Student: A tryptophan stands out at this site on the target, a PIN domain-containing protein. What are the sequences?

Target: MKLLLDTSFILELKKKNEMAIDALRRESEEAEDILVSSLTEYELLVGAYYLWLKKRDAGEKIWLDNLLTWLTVRELDERAIKRAAEIRAEALMEGVVLPDMDLLIAVTAEPPAKLLTFDEDHEKMKKLLEKKGVKVLFLNLKQS

Starting minibinder: SREFYERLREEIEALGRRRGRERRAAAVIEKLEEAAEDDDDDDDDEDALFLLFLDFIFSVVSPR

Predicted starting complex, target first:
Amino acid sequence: MKLLLDTSFILELKKKNEMAIDALRRESEEAEDILVSSLTEYELLVGAYYLWLKKRDAGEKIWLDNLLTWLTVRELDERAIKRAAEIRAEALMEGVVLPDMDLLIAVTAEPPAKLLTFDEDHEKMKKLLEKKGVKVLFLNLKQS
Amino acid sequence: SREFYERLREEIEALGRRRGRERRAAAVIEKLEEAAEDDDDDDDDEDALFLLFLDFIFSVVSPR
Repeated sequence: MKLLLDTSFILELKKKNEMAIDALRRESEEAEDILVSSLTEYELLVGAYYLWLKKRDAGEKIWLDNLLTWLTVRELDERAIKRAAEIRAEALMEGVVLPDMDLLIAVTAEPPAKLLTFDEDHEKMKKLLEKKGVKVLFLNLKQS
Repeated sequence: SREFYERLREEIEALGRRRGRERRAAAVIEKLEEAAEDDDDDDDDEDALFLLFLDFIFSVVSPR
């Protein structure tokens, strides 16, 4: 099982949130790899560059560079794009428009995969993702 | 802080046992102890401890 960490999970790890630390350790017991999407890298870079432009503070960029020395950053390949397209089409058949960024992040890892997230948008697409071999572990900040 | 060090040590030991990497876990814990002993009661010390913890997790799951 590959672990895929989304942007919300990375941000909670940065805060040293105990739920994120516990989940990462537990899921790492059997994991084959730990991945992030290049789209998550993009979202984190946007925040880092914004901080630099606004305050000339490089702290977020330095933190991100350190993190990415250890994480495998996975780009979206043709197979991932096809998985996302199938899911989005199935959702449209049900009258549901899924947020593109969340969907594309969620399919970045080759199945079987488990997505660790604090974002309920991923939980809302859980059934569709499970059909494609992507399990969702949603951590709810309100359950502390 | 000392509480944060103790928490991370527990997590490293648990994962090391589960993955059969007890020697590596012990080596990382030694580095944590050294970093914690140089503690100036500063949040930057907790960041250093946390980075060692993340390095351990990623190294036992995705060895390079």

Tutor: That is the target's W70, which meets the binder's third helix; the binder's first helix lies along a charged stretch of the target. Every structure and binding effect here is computed, not measured.

Student: One candidate changes R to N at position 7, E to D at 46, F to V at 50 and R to E at 64. These positions meet the target's E18 and D22; K16; L13, K16 and I21; and T69 and W70, respectively. Is predicted binding better or worse than the start?

Tutor: Worse, with no reliable pose. Losing R7's salt bridges or F50's bulk could be responsible.

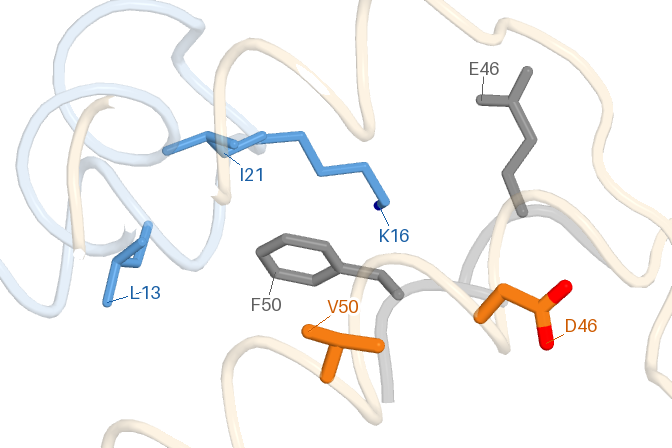
F to V at 50 and E to D at 46, overlaid on the earlier pose near target L13, K16 and I21, with old side chains gray, new ones orange and target residues blue. Only one of the repeated predictions is pictured each time, with dashes for its possible hydrogen bonds; the discussion ignores those that don't recur across predictions.

Student: Should I prioritize F to Q at position 50 alone, against that same patch?

Tutor: No, predicted binding falls and the placement is uncertain. A polar amide probably suits the target's L13 and I21 poorly.

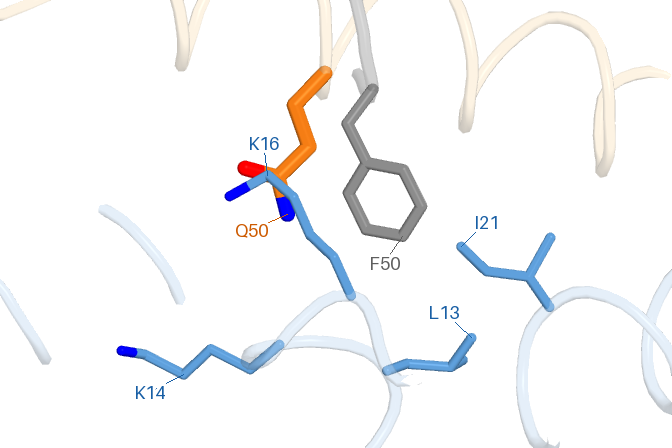
F to Q at 50, overlaid near target L13, K14, K16 and I21.

Student: Take A to D at position 14, R to K at 18, R to A at 19 and F to S at 58. A14 touches the target's R25, R18 its E29 and E30, R19 its S28 and A31 backbone, and F58 its I34, W70 and L71. Is affinity lost?

Tutor: Yes, in the prediction, and no dependable pose emerges. Serine may leave F58's hydrophobic site empty, though the other mutations could contribute.

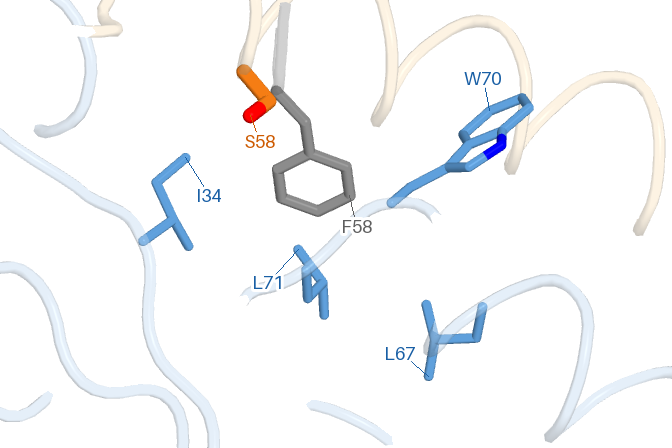
F to S at 58, with target I34, L67, W70 and L71.

Student: I57 rests against the target's L24 and R25. Does I to P at position 57 bind better or worse?

Tutor: Worse, as modelled, without a trustworthy pose. Proline lacks a backbone NH and probably disrupts the third helix.

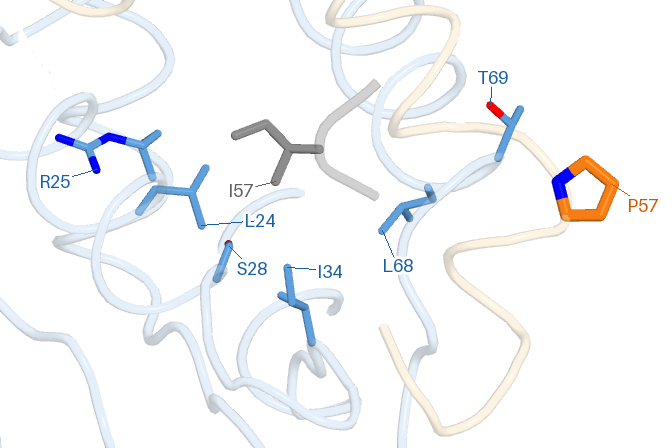
I to P at 57, overlaid near target L24, R25, S28 and I34.

Student: Should I prioritize F to E at position 4, A to K at 14, R to I at 18 and F to L at 53? The originals touch the target's K16; R25; E29 and E30; and I21, respectively.

Tutor: No, expected binding drops and the pose is unresolved. Isoleucine cannot keep R18's salt bridges, and lysine may repel the target's R25, but neither is tested alone.

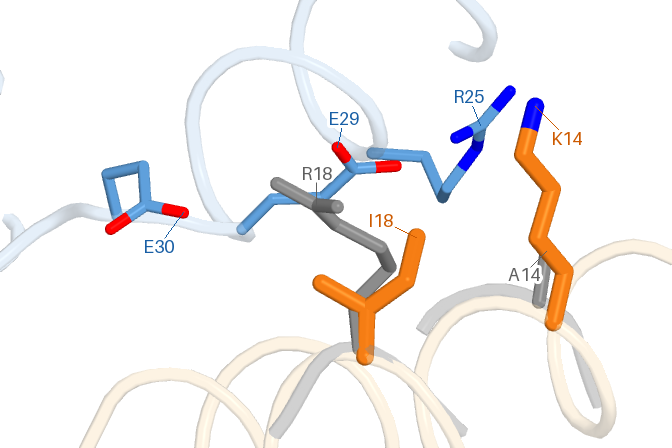
R to I at 18 and A to K at 14, overlaid near target R25, E29 and E30.

Student: K31, in the binder's second helix, has no lasting target contact. Does K to A at position 31 cost affinity?

Tutor: No, predicted affinity is preserved. Alanine also stays clear of the target, which probably explains it. The start remains the running best.

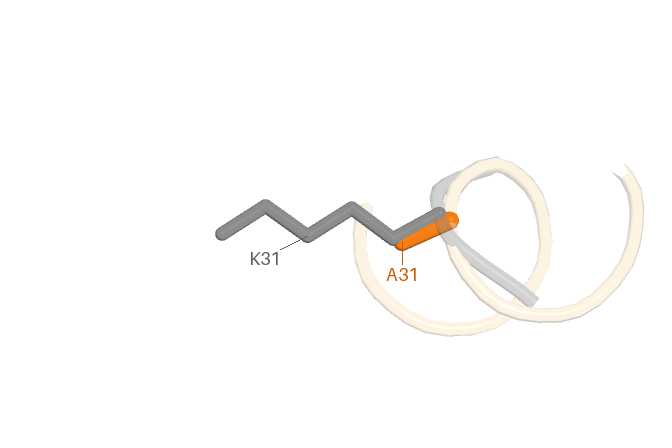
K to A at 31, with no target residue nearby.

Student: Consider L to F at position 15, I to T at 57 and R to I at 64. L15 touches the target's R25, S28 and E29, I57 its L24 and R25, and R64 its T69 and W70. Better or worse?

Tutor: Predicted binding is worse, with no convincing placement. Phenylalanine might crowd the target helix, or threonine weaken a hydrophobic contact.

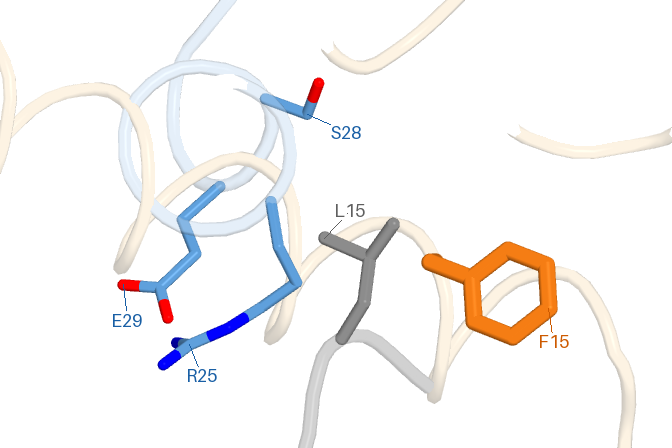
L to F at 15, overlaid near target R25, S28 and E29.

Student: Should I prioritize E to L at position 11, D to E at 44 and L to V at 51? E11 forms a salt bridge with the target's R25 but sits near its D22, D44 has no stable contact, and L51 touches its W70.

Tutor: Yes, predicted binding rises greatly, making this the running best. L11 lies against the target's R25, V51 still meets its W70, and E44 stays free. Removing repulsion with the target's D22 plausibly outweighs the lost salt bridge, though that mutation is not isolated.

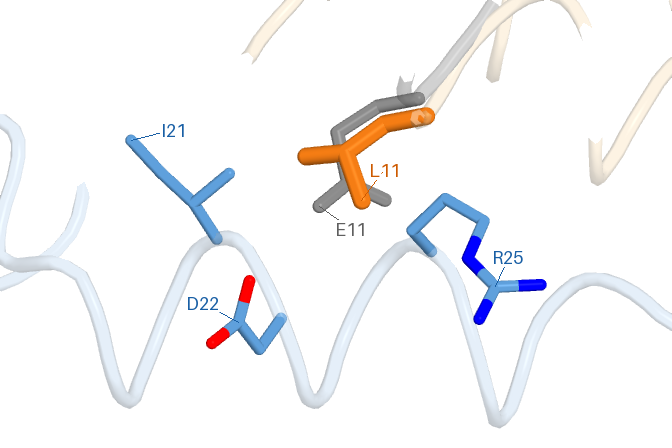
E to L at 11, with target I21, D22 and R25.

Student: Does F to R at position 50, beside the target's L13, K16 and I21, lose affinity?

Tutor: Yes, the predicted loss is large, and no credible pose remains. Arginine brings charge to a hydrophobic patch flanked by lysines, probably a poor match on both grounds.

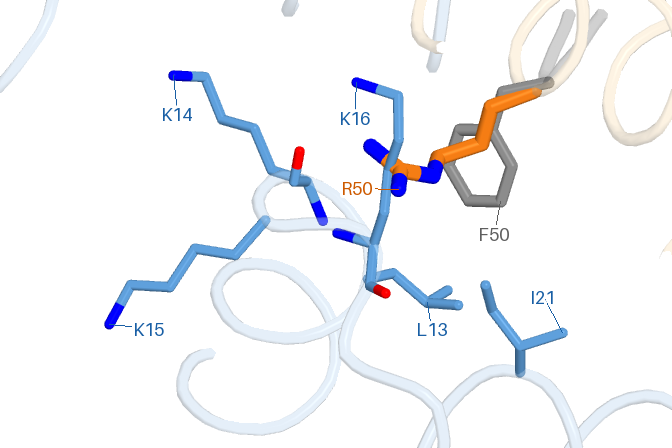
F to R at 50, overlaid near target L13, K14, K15, K16 and I21.

Student: Now R to E at position 24, E to D at 46, V to M at 51 and D to A at 55. R24 has no settled contact, E46 grazes the target's K16, V51 touches its W70, and D55 hydrogen-bonds to that tryptophan. Better or worse?

Tutor: Better in the prediction, so all four carry forward. M51 reaches the target's W63, N66 and L67, while A55 keeps touching its W70 without the hydrogen bond. E24 and D46 change little. The binder's F58 gains target L67, though L15 and I57 lose target R25. Broader nonpolar coverage may explain the gain.

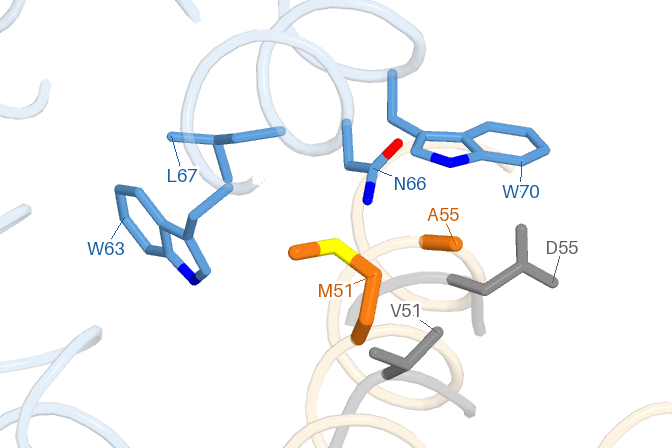
V to M at 51 and D to A at 55, with target W63, N66, L67 and W70.

Student: Should I prioritize R to P at position 7, L to F at 15 and F to Q at 53? R7 pairs with the target's E18 and D22, L15 touches its S28 and E29, and F53 its I21.

Tutor: No, computed binding falls sharply and the pose is unreliable. Proline removes salt bridges and may bend the first helix, while glutamine gives up a hydrophobic contact; their shares are unknown.

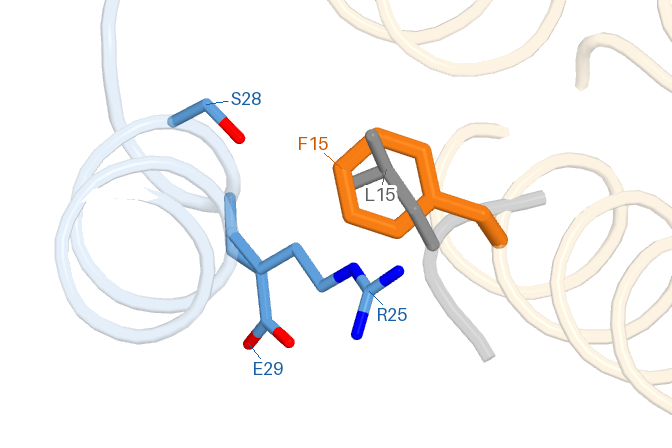
L to F at 15, with target R25, S28 and E29.

Student: Does F to L at position 50 lose affinity, given the ring's contacts with the target's L13, K16 and I21?

Tutor: No, it gains predicted affinity and becomes the running best. L50 touches the target's K14 and I21. The binder's F4, D46 and F53 gain target I21, K16 and R25 respectively, while R7 loses target E18. Unlike glutamine or arginine, leucine stays hydrophobic, and it reaches farther than valine; its shape may let neighbours settle closer than the ring does.

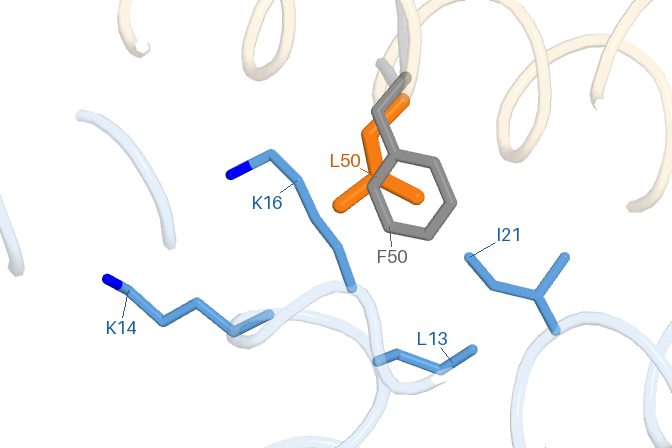
F to L at 50, with target L13, K14, K16 and I21.

Student: How about A to V at position 35, D to A at 38 and I to V at 57? Only I57 has steady contacts, with the target's L24 and R25. Better or worse?

Tutor: Neither; predicted binding looks about equal, and the running best stands. V35 and A38 remain off the interface. V57 keeps target L24, although it and F53 lose target R25. Valine apparently supplies enough hydrophobic surface.

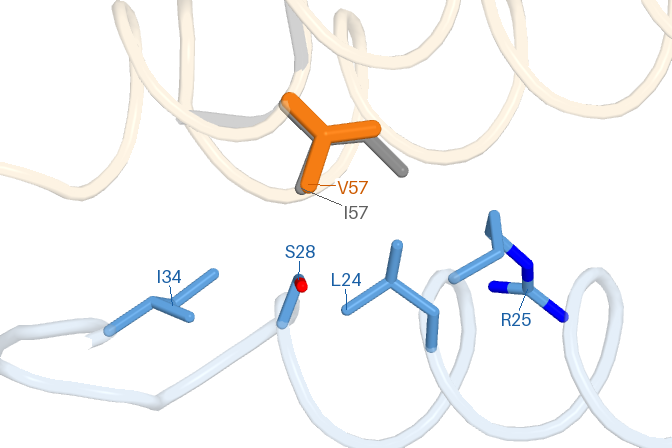
I to V at 57, with target L24, R25, S28 and I34.

Student: Should I prioritize L to V at position 8, F to Y at 58, V to L at 61 and R to L at 64? L8 brushes the target's I21, F58 nestles among its L5, I34, L67, W70 and L71, V61 meets its S28, A31, D33 and I34, and R64 now has no steady partner.

Tutor: No, expected binding falls steeply. Y58 retains only target W70, L61 loses target S28, and V8 and L64 make no lasting contact. L50 also trades target K14 and I21 for K16. Tyrosine's hydroxyl or leucine's bulk at 61 may unseat the helix.

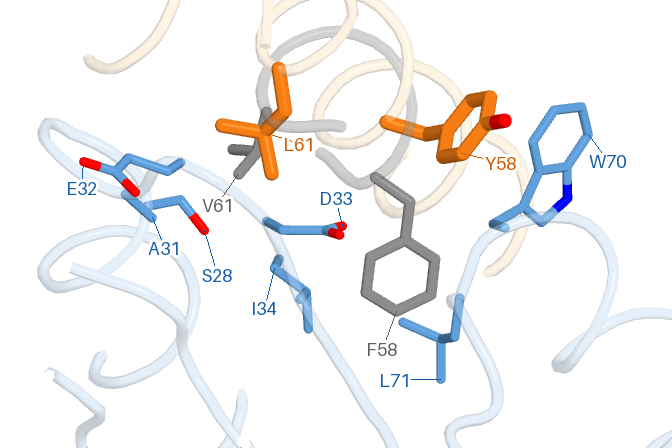
V to L at 61 and F to Y at 58, with target S28, A31, D33, I34, W70 and L71.

Student: Take R to L at position 18, D to F at 46 and D to N at 47. R18 pairs with the target's E29 and E30, D46 touches its K16, and D47 forms a salt bridge with that lysine. Is affinity lost?

Tutor: Yes, heavily in the prediction, with no secure pose. Removing complementary charges from both binding helices is a likely reason.

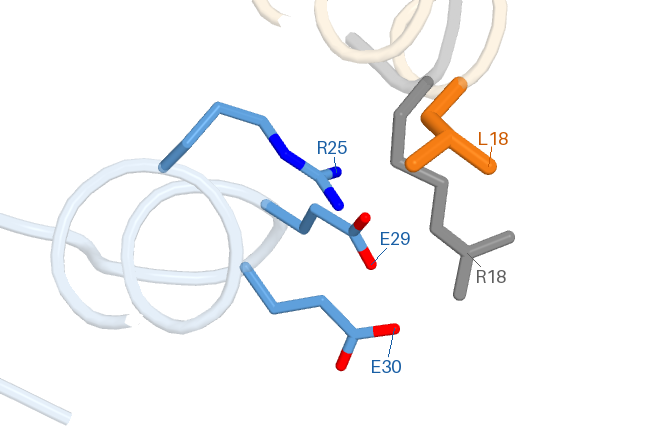
R to L at 18, overlaid near target R25, E29 and E30.

Student: A27, in the binder's second helix, has no consistent target contact. Is A to E at position 27 better or worse?

Tutor: Neither; modelled binding is about the same. Glutamate finds no partner either, so the charge seems to matter little.

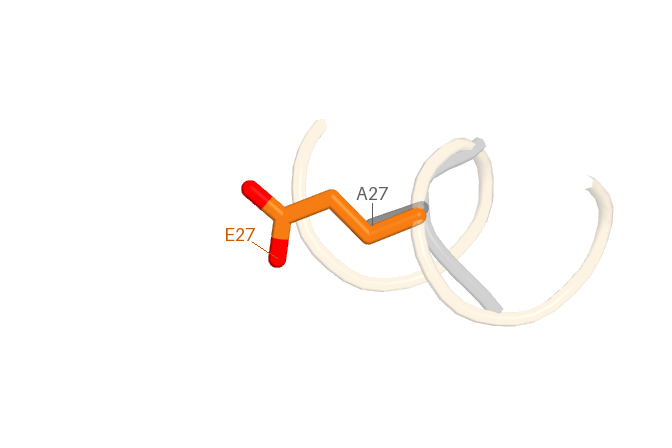
A to E at 27, with no target residue nearby.

Student: Which design is best overall?

Tutor: The one carrying L11, E24, E44, D46, L50, M51 and A55. Its predicted binding is far better than the start's, with a confidently modelled interface.

Its sequence: SREFYERLRELIEALGRRRGREREAAAVIEKLEEAAEDDDDDDEDDDALLMLFLAFIFSVVSPR

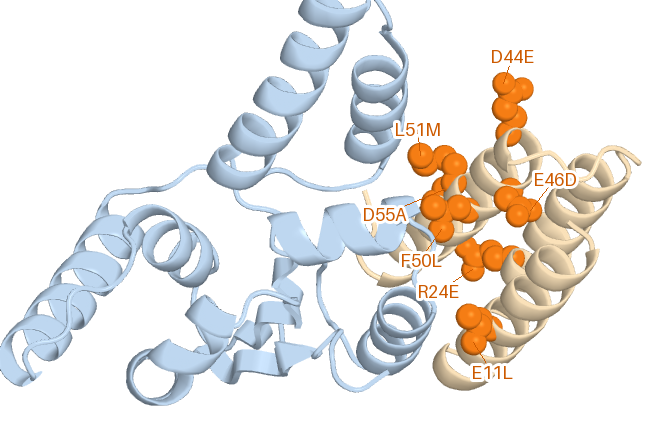
The whole complex, target pale blue and binder pale orange, with side chains that differ from the start as orange spheres.

Student: What does this target want from a binder?

Tutor: The predictions favor a hydrophobic third helix: leucine at 50 and phenylalanine at 53 against the target's I21, methionine at 51 by its W63 and L67, alanine at 55 on its W70, isoleucine or valine at 57, and F58 and V61 around its I34. They favor nonpolar L11 and L15 along the target's R25, and complementary charges at the edges: R7 for its D22, R18 for its E29 and E30, and D47 for its K16.

They disfavor glutamine or arginine at 50 and proline at 57. An acid at 11, serine or tyrosine at 58, and lost salt bridges at 7, 18 or 47 also look unfavorable, though that evidence comes only from combined mutations.